Q: The target is a DRBM domain-containing protein from Protostomia, possibly just one domain of it: MGAELEAFSAAAPKSPVRELLEAEPDTAKFGKPERLADGRRVRVCVEVFGRGTFKGVGRNYRIAKGTAARCALRHLKVHRTR

The starting design is an 81-residue minibinder: MKNKLTKKEMDKLWSEIQDLFREIVKLVDDPEIRDIIYDKYDEFQDPVGDAFISYDEELAAEIMRKYREKFIELMEKVAKN

Here is the predicted structure of the unmutated complex.
Amino acid sequence: MGAELEAFSAAAPKSPVRELLEAEPDTAKFGKPERLADGRRVRVCVEVFGRGTFKGVGRNYRIAKGTAARCALRHLKVHRTR
Amino acid sequence: MKNKLTKKEMDKLWSEIQDLFREIVKLVDDPEIRDIIYDKYDEFQDPVGDAFISYDEELAAEIMRKYREKFIELMEKVAKN
């Protein structure tokens, strides 16, 4: 439990953003975050050259950014034979 | 306030820093050093994005100018080694 807790804390799961940047270091580019017209939600787009543009929406920047990255990662998993 | 950046200049600076980050990562194979570089990128991206969301363009520009210089220095160090 202690070692697992330390590993969980010290090696907390990589954010989807970090995971994407490691998988696509040359090709992934994040756009500036945008606040949506409702004044509350944030949208982030990530372009992955050769794959497309992936969007995430959330109540704050980190959630929106993570969602966009997760969408991109799911696409990469489905199309691993590129 | 002084020398306020235009939206186009803000967009260019945001994109330029990402390009610098990518060039630095290309030059580094050591996973421990690469982790440090990714951490520094997070230290840049998160507060700048928060500033954009809060419409604090002066803060965003200030942070971006600071990190642009930091990444240029880092690239020069990495290229020497």
């Amino acid at each position: 439990m202690g070692a697992e807790l330390e590993a969980f804390s010290a090696a907390a799961p990589k954010s989807p953003v970090r995971e994407l940047l490691e998988a696509e270091p040359d090709t992934a580019k994040f756009g500036k975050p945008e606040r949506l017209a409702d004044g509350r939600r944030v949208r982030v787009c990530v372009e992955v050259f050769g794959r497309g543009t992936f969007k995430g929406v959330g109540r704050n920047y980190r959630i929106a950014k993570g969602t966009a990255a997760r969408c991109a990662l799911r696409h990469l998993k489905v199309h691993r034979t590129r | 306030m002084k020398n306020k950046l235009t939206k186009k200049e803000m967009d260019k600076l945001w994109s330029e820093i990402q390009d610098l980050f990518r060039e630095i990562v290309k030059l580094v194979d050591d996973p421990e050093i690469r982790d440090i570089i990714y951490d520094k990128y997070d230290e840049f991206q998160d507060p700048v994005g928060d500033a954009f969301i809060s419409y604090d363009e002066e803060l965003a520009a200030e942070i971006m100018r600071k990190y642009r210089e930091k990444f240029i220095e880092l690239m020069e160090k990495v290229a020497k080694n």

Where do they meet?

A: Every structure and outcome here is a computational prediction, with no assay behind it. The binder's first helix lies along the target's P25 to K32, where a strand offers backbone hydrogen bonds. Its second helix covers the target's hydrophobic L21 and P33 and sets acidic side chains against target R18, R62 and K65. Each candidate is made from the baseline, the best design so far, and compared with it.

Q: Binder D39, in the second helix, forms a salt bridge with target R18; I63, in the third, has no steady target contact. Does the D39→P, I63→V candidate enhance binding?

A: No, it reduces predicted binding. P39 leaves the interface, and binder D35 takes over target R18 from D39 and D42. Binder S15 also loses its hydrogen bond to target K29. Those losses or altered packing around the smaller valine may be responsible.

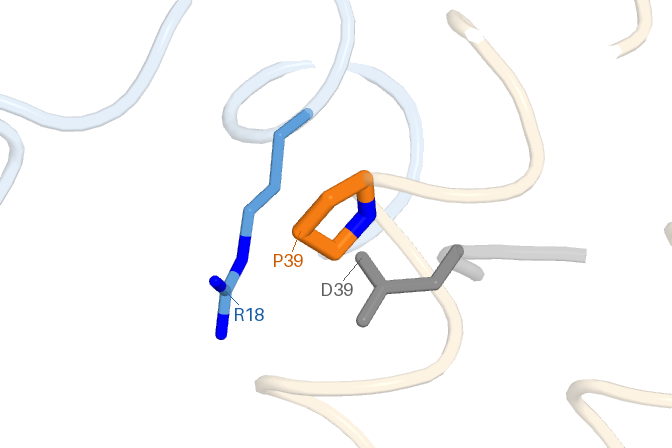
D39→P beside target R18, with the old side chain gray, the new one orange and target residues blue. Dashes in these pictures mark polar contacts in a single prediction; a bond that most other predictions lack is treated as absent in the text.

Q: Binder S15, in the first helix, hydrogen-bonds to target K29; D46, in the second, rests against target R62 and pairs with K65. True or false: S15→N with D46→N strengthens binding.

A: False; predicted binding is essentially unchanged, so the baseline stays. N15 only grazes target K29, while N46 still meets R62 and hydrogen-bonds to K65. That bond may partly make up for the lost charge pair.

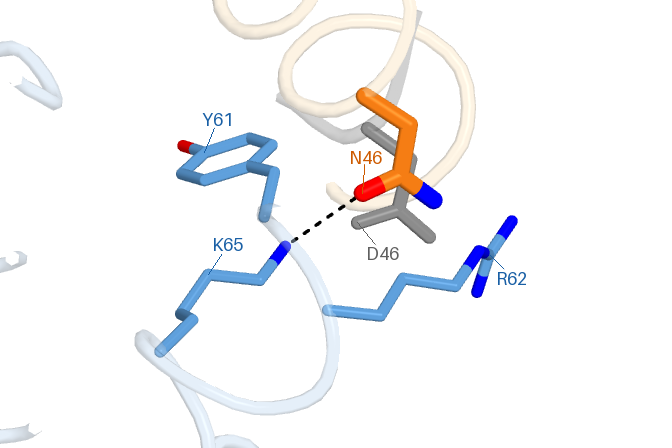
D46→N with target Y61, R62 and K65.

Q: Binder K26, in the first helix, only brushes target D26, and binder D39 pairs with target R18. Does K26→R with D39→P weaken or strengthen the grip?

A: It strengthens the predicted grip, and this becomes the baseline. R26 forms a salt bridge with target D26. P39 makes no steady contact, but binder D35 picks up target R18 and no longer sits near the like-charged E22, while binder Y41 gains target V17 and F30. Since P39 also appears in a weaker candidate, the new bridge to D26 plausibly helps, though keeping binder I63 could matter too.

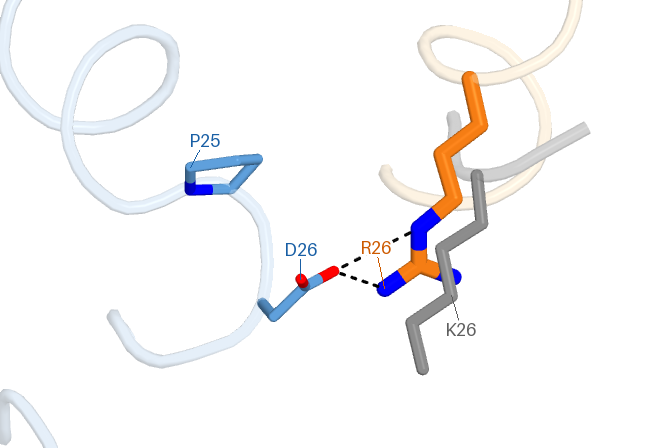
K26→R with target P25 and D26.

Q: Binder Q18, in the first helix, lies against target F30 and hydrogen-bonds to its backbone; R34, in the second, hardly reaches target R18. Does Q18→M with R34→M enhance binding?

A: No, predicted binding falls sharply. M34 meets target E22, but M18 only skims K29 and F30, and binder R22 loses its bond to the backbone of target A28. Methionine lacks glutamine's amide, which probably loosens the hold on the strand.

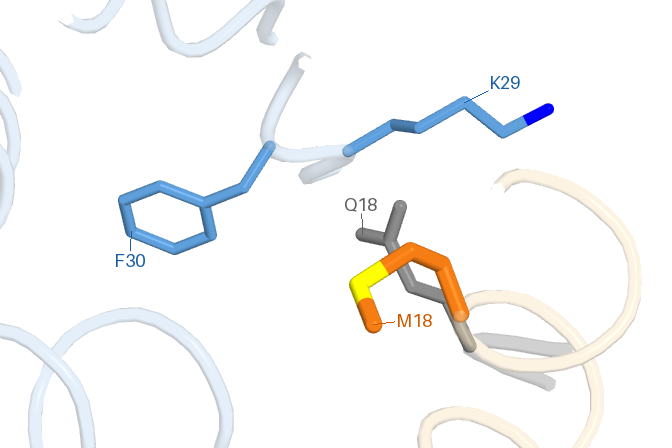
Q18→M with target K29 and F30.

Q: In the baseline's first helix, D11 and D19 form salt bridges with target K32 and K29, respectively. True or false: D11→G with D19→G strengthens binding.

A: False; modelled binding gets weaker. Neither glycine keeps a steady contact. Removing two charge pairs is a likely cause, and glycine's flexibility may also destabilize the helix.

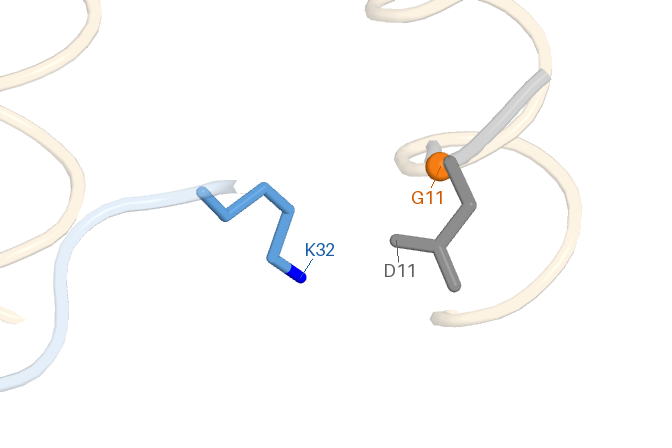
D11→G with target K32.

Q: Binder R22, in the first helix, touches target P25 and D26 and bonds to the backbone of P25 and A28. Binder D42, in the second, now pairs with target K65. Does R22→K with D42→E weaken or strengthen the grip?

A: It strengthens the computed grip, and both replacements join the baseline. K22 keeps the contact with target D26 and the bond to A28. E42 retains target K65, adds a hydrogen bond to target S15 and lies against V17, while binder Q45 settles against target Y61 and K65. Glutamate's extra reach may explain the gain, although neither replacement is tested alone.

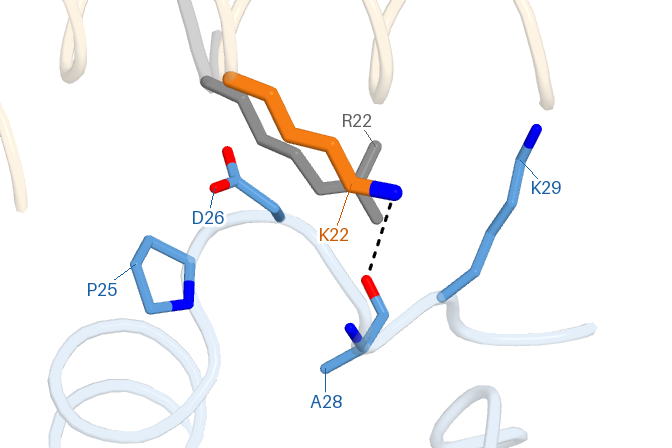
R22→K with target P25, D26, A28 and K29.

Q: Binder Q18 bonds to the backbone of target F30, and its neighbor D19 pairs with target K29. Does Q18→Y with D19→N enhance binding?

A: No, it reduces predicted binding. Y18 lies against target A28 and K29 and bonds to the A28 backbone, a bond that binder K22 loses. N19 has no steady partner. The tyrosine's contacts apparently cannot repay the missing F30 bond and salt bridge.

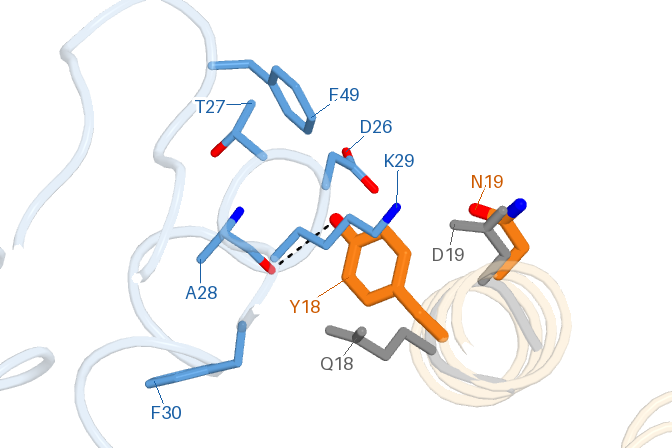
Q18→Y and D19→N with target D26, T27, A28, K29, F30 and F49.

Q: Neither V25 in the binder's first helix nor K40 in its second steadily touches the target. True or false: V25→R with K40→A strengthens binding.

A: False; binding is predicted to weaken. R25 reaches target P25, but binder Y41 loses target V17 and F30. The candidate may be trading useful hydrophobic packing for a lesser contact.

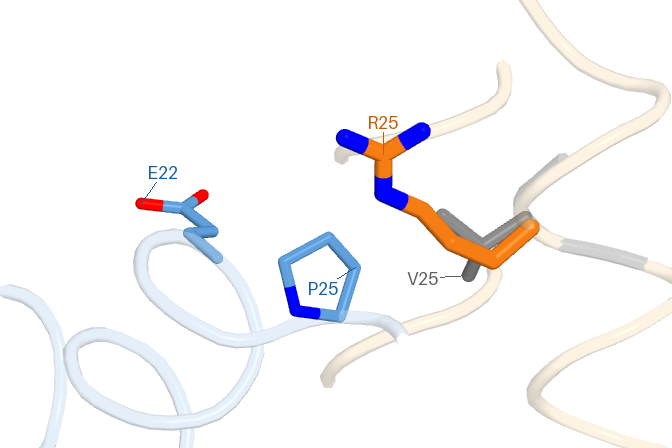
V25→R with target E22 and P25.

Q: In the binder's second helix, Y41 covers target V17, L21 and F30, and F52 rests on target K32 and P33. Does Y41→H with F52→M weaken or strengthen the grip?

A: It greatly weakens the predicted grip. M52 keeps both partners, but H41 retains only target L21, and binder E42 loses its bridge to target K65. Smaller, more polar histidine probably suits this hydrophobic patch poorly, though methionine may share the blame.

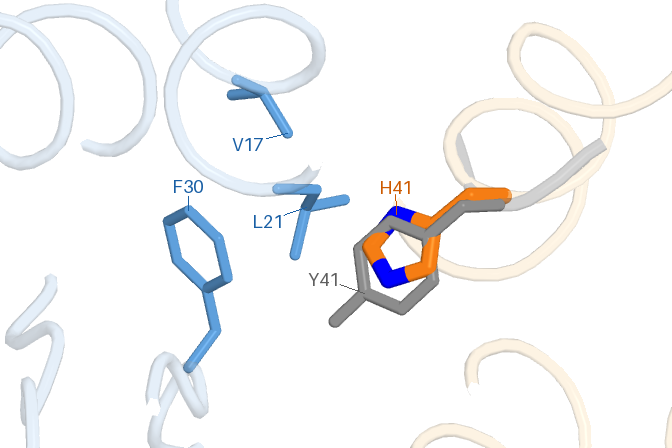
Y41→H with target V17, L21 and F30.

Q: In the same helix, Q45 lies against target Y61 and K65 and hydrogen-bonds to K65, while G49 just grazes target P33 and Y61. Does Q45→L with G49→A enhance binding?

A: No, computed binding drops steeply. A49 contacts target P33 and Y61, but L45 scarcely reaches Y61, and binder Y41 loses target V17 and F30. Alanine's added methyl might wedge the helix away from the target, though this pair alone cannot separate the two effects.

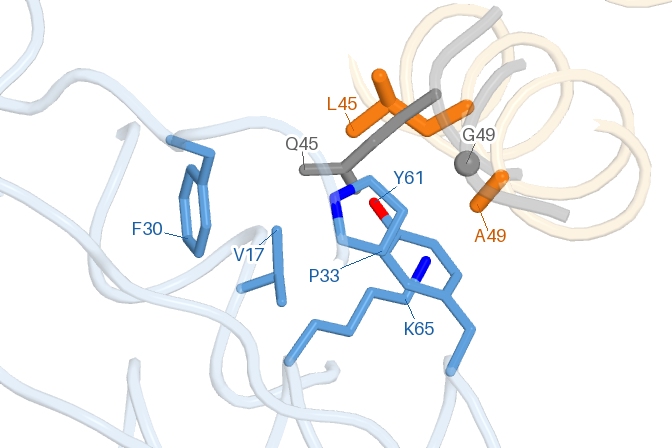
Q45→L and G49→A with target V17, F30, P33, Y61 and K65.

Q: Binder E42 engages target S15, V17 and K65, and binder F52 covers target K32 and P33. True or false: E42→K with F52→A strengthens binding.

A: False; predicted binding gets weaker. K42 gives up all those partners and merely brushes target R62. A52 still touches target K32 and P33, but binder Q18 loses target F30. A positive charge likely fits poorly near target R62 and K65, and alanine offers less surface to bury.

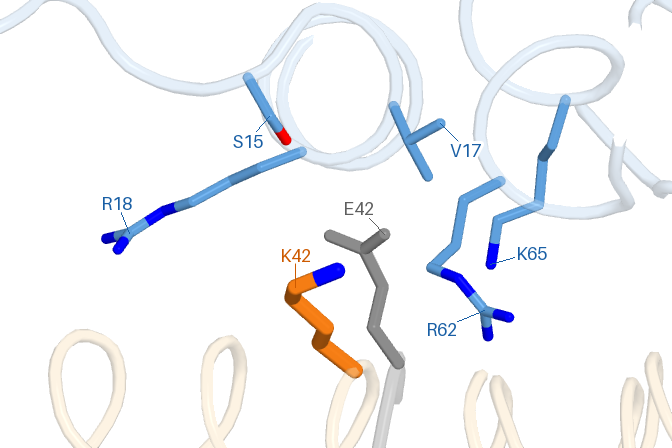
E42→K with target S15, V17, R18, R62 and K65.

Q: Binder Y38, in the second helix, lies across target R18, L21 and E22. At that helix's end, I53 nestles against target P33, R35 and V42, and its backbone bonds to R35. Does Y38→F with I53→P weaken or strengthen the grip?

A: It weakens the modelled grip severely. F38 keeps the same partners, whereas P53 has only a glancing contact with target R35. Binder Q18 and D19 also let go of the strand. Proline is the likelier culprit, since it lacks isoleucine's branched side chain and can distort a helix.

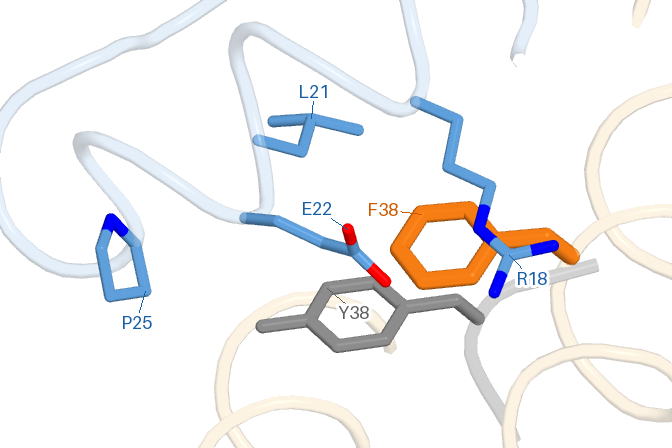
Y38→F with target R18, L21, E22 and P25.

Q: Binder R26 leans on target D26 and forms a salt bridge with it, while binder F52 sits on target K32 and P33. Does R26→K with F52→R enhance binding?

A: No, predicted binding is far weaker. K26 keeps the bridge, but R52 loses target P33 and puts a positive charge against K32. Binder W14 also slips off target G31 and K32. Repulsion and lost packing around position 52 are the likelier explanation.

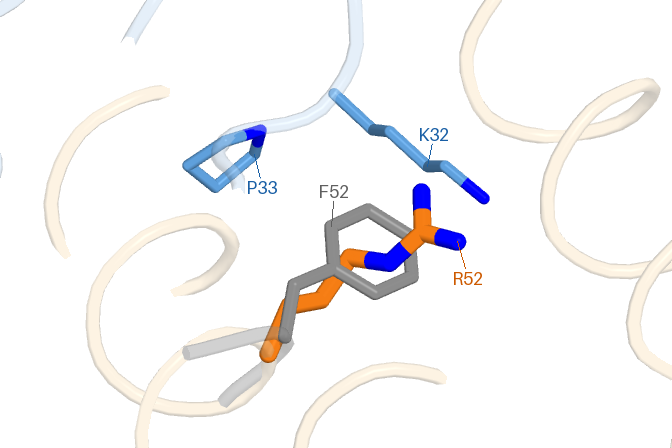
F52→R with target K32 and P33.

Q: In the binder's first helix, W14 and Q18 both bond to the backbone of target F30, and W14 covers target G31 and K32. True or false: W14→Y with Q18→K strengthens binding.

A: False; binding is expected to be much weaker. Y14 only skims target Y61, K18 bonds to the backbone of target A28 instead, and binder S15 and D19 lose target K29. The original pair seems to position its hydrogen-bonding groups for F30 in a way these replacements cannot.

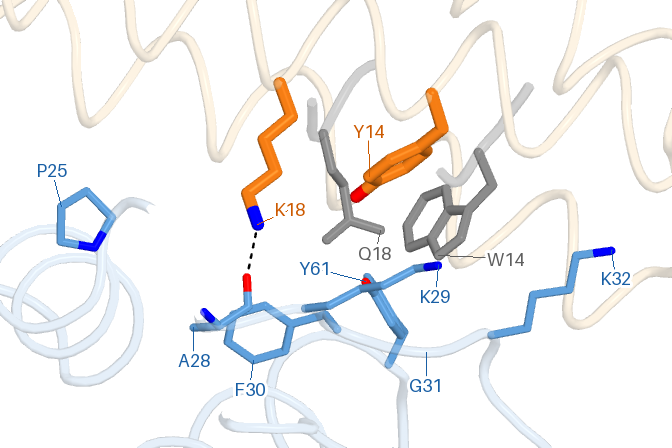
W14→Y and Q18→K with target P25, A28, K29, F30, G31, K32 and Y61.

Q: Binder R34 lightly touches target R18, and binder Q45 engages target Y61 and K65. Does R34→K with Q45→L weaken or strengthen the grip?

A: Neither; the predicted grip is essentially unchanged, and the baseline stays. K34 has no steady contact, while L45 hydrogen-bonds to target Y61 through its backbone. Leucine is tolerated here, which suggests that G49→A, alone or in combination, drives the earlier drop.

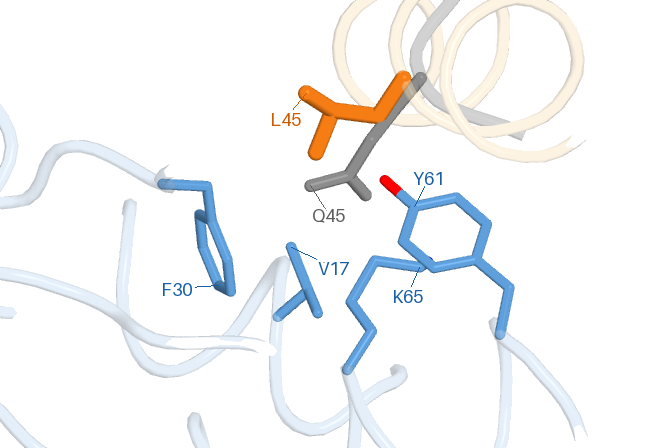
Q45→L with target V17, F30, Y61 and K65.

Q: Binder Q45 meets target Y61 and K65, and its neighbor D46 forms salt bridges with target R62 and K65. Does Q45→R with D46→F enhance binding?

A: No, predicted binding is greatly reduced. No reliable bound arrangement emerges, so contacts cannot explain the result. Adding a positive charge and removing a negative one beside target R62 and K65 is a plausible cause.

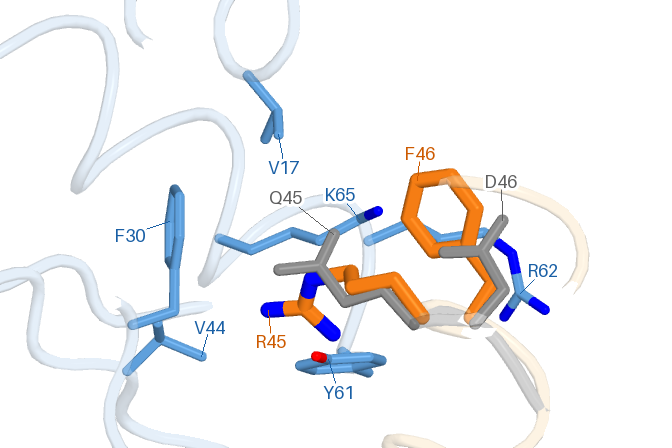
Q45→R and D46→F, overlaid on the baseline's pose, with target V17, F30, V44, Y61, R62 and K65.

Q: Which design is best overall?

A: The one carrying R22→K, K26→R, D39→P and D42→E. It is predicted to bind far better than the start, and its interface is modelled with confidence.

Its sequence is: MKNKLTKKEMDKLWSEIQDLFKEIVRLVDDPEIRDIIYPKYEEFQDPVGDAFISYDEELAAEIMRKYREKFIELMEKVAKN

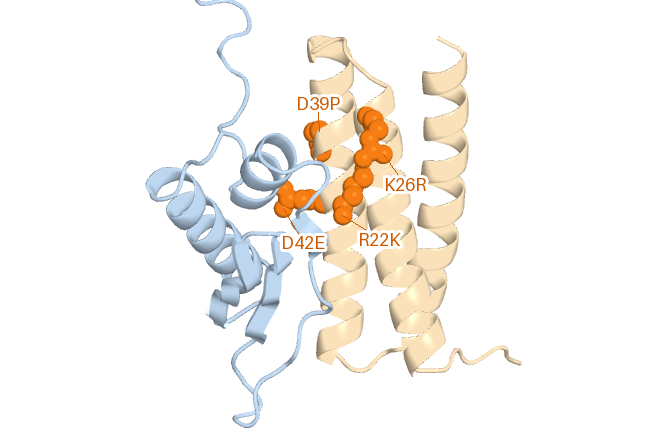
The whole final complex, target pale blue and binder pale orange, with side chains that differ from the start as orange spheres.

Q: What does this target want from a binder?

A: The replacements come in pairs, so individual roles are inferred. In the binder's first helix, the predictions favor W14 and Q18 bonding to the backbone of target F30, acidic D11 and D19 facing target K32 and K29, and basic residues at 22 and 26 near target D26.

In the second helix, they favor acids: D35 for target R18, and E42, D46 and D50 for target R62 and K65, although neutral N46 is tolerated in the starting design. They also favor large packing side chains: an aromatic at 38, Y41 over target V17, L21 and F30, and F52 and I53 around target P33.

They disfavor positive charge at binder positions 42, 45 and 52, glycine at 11 and 19, proline at 53 and probably added bulk at 49. A new contact is seldom predicted to help if it costs the backbone bonds to target F30 or the packing of binder Y41.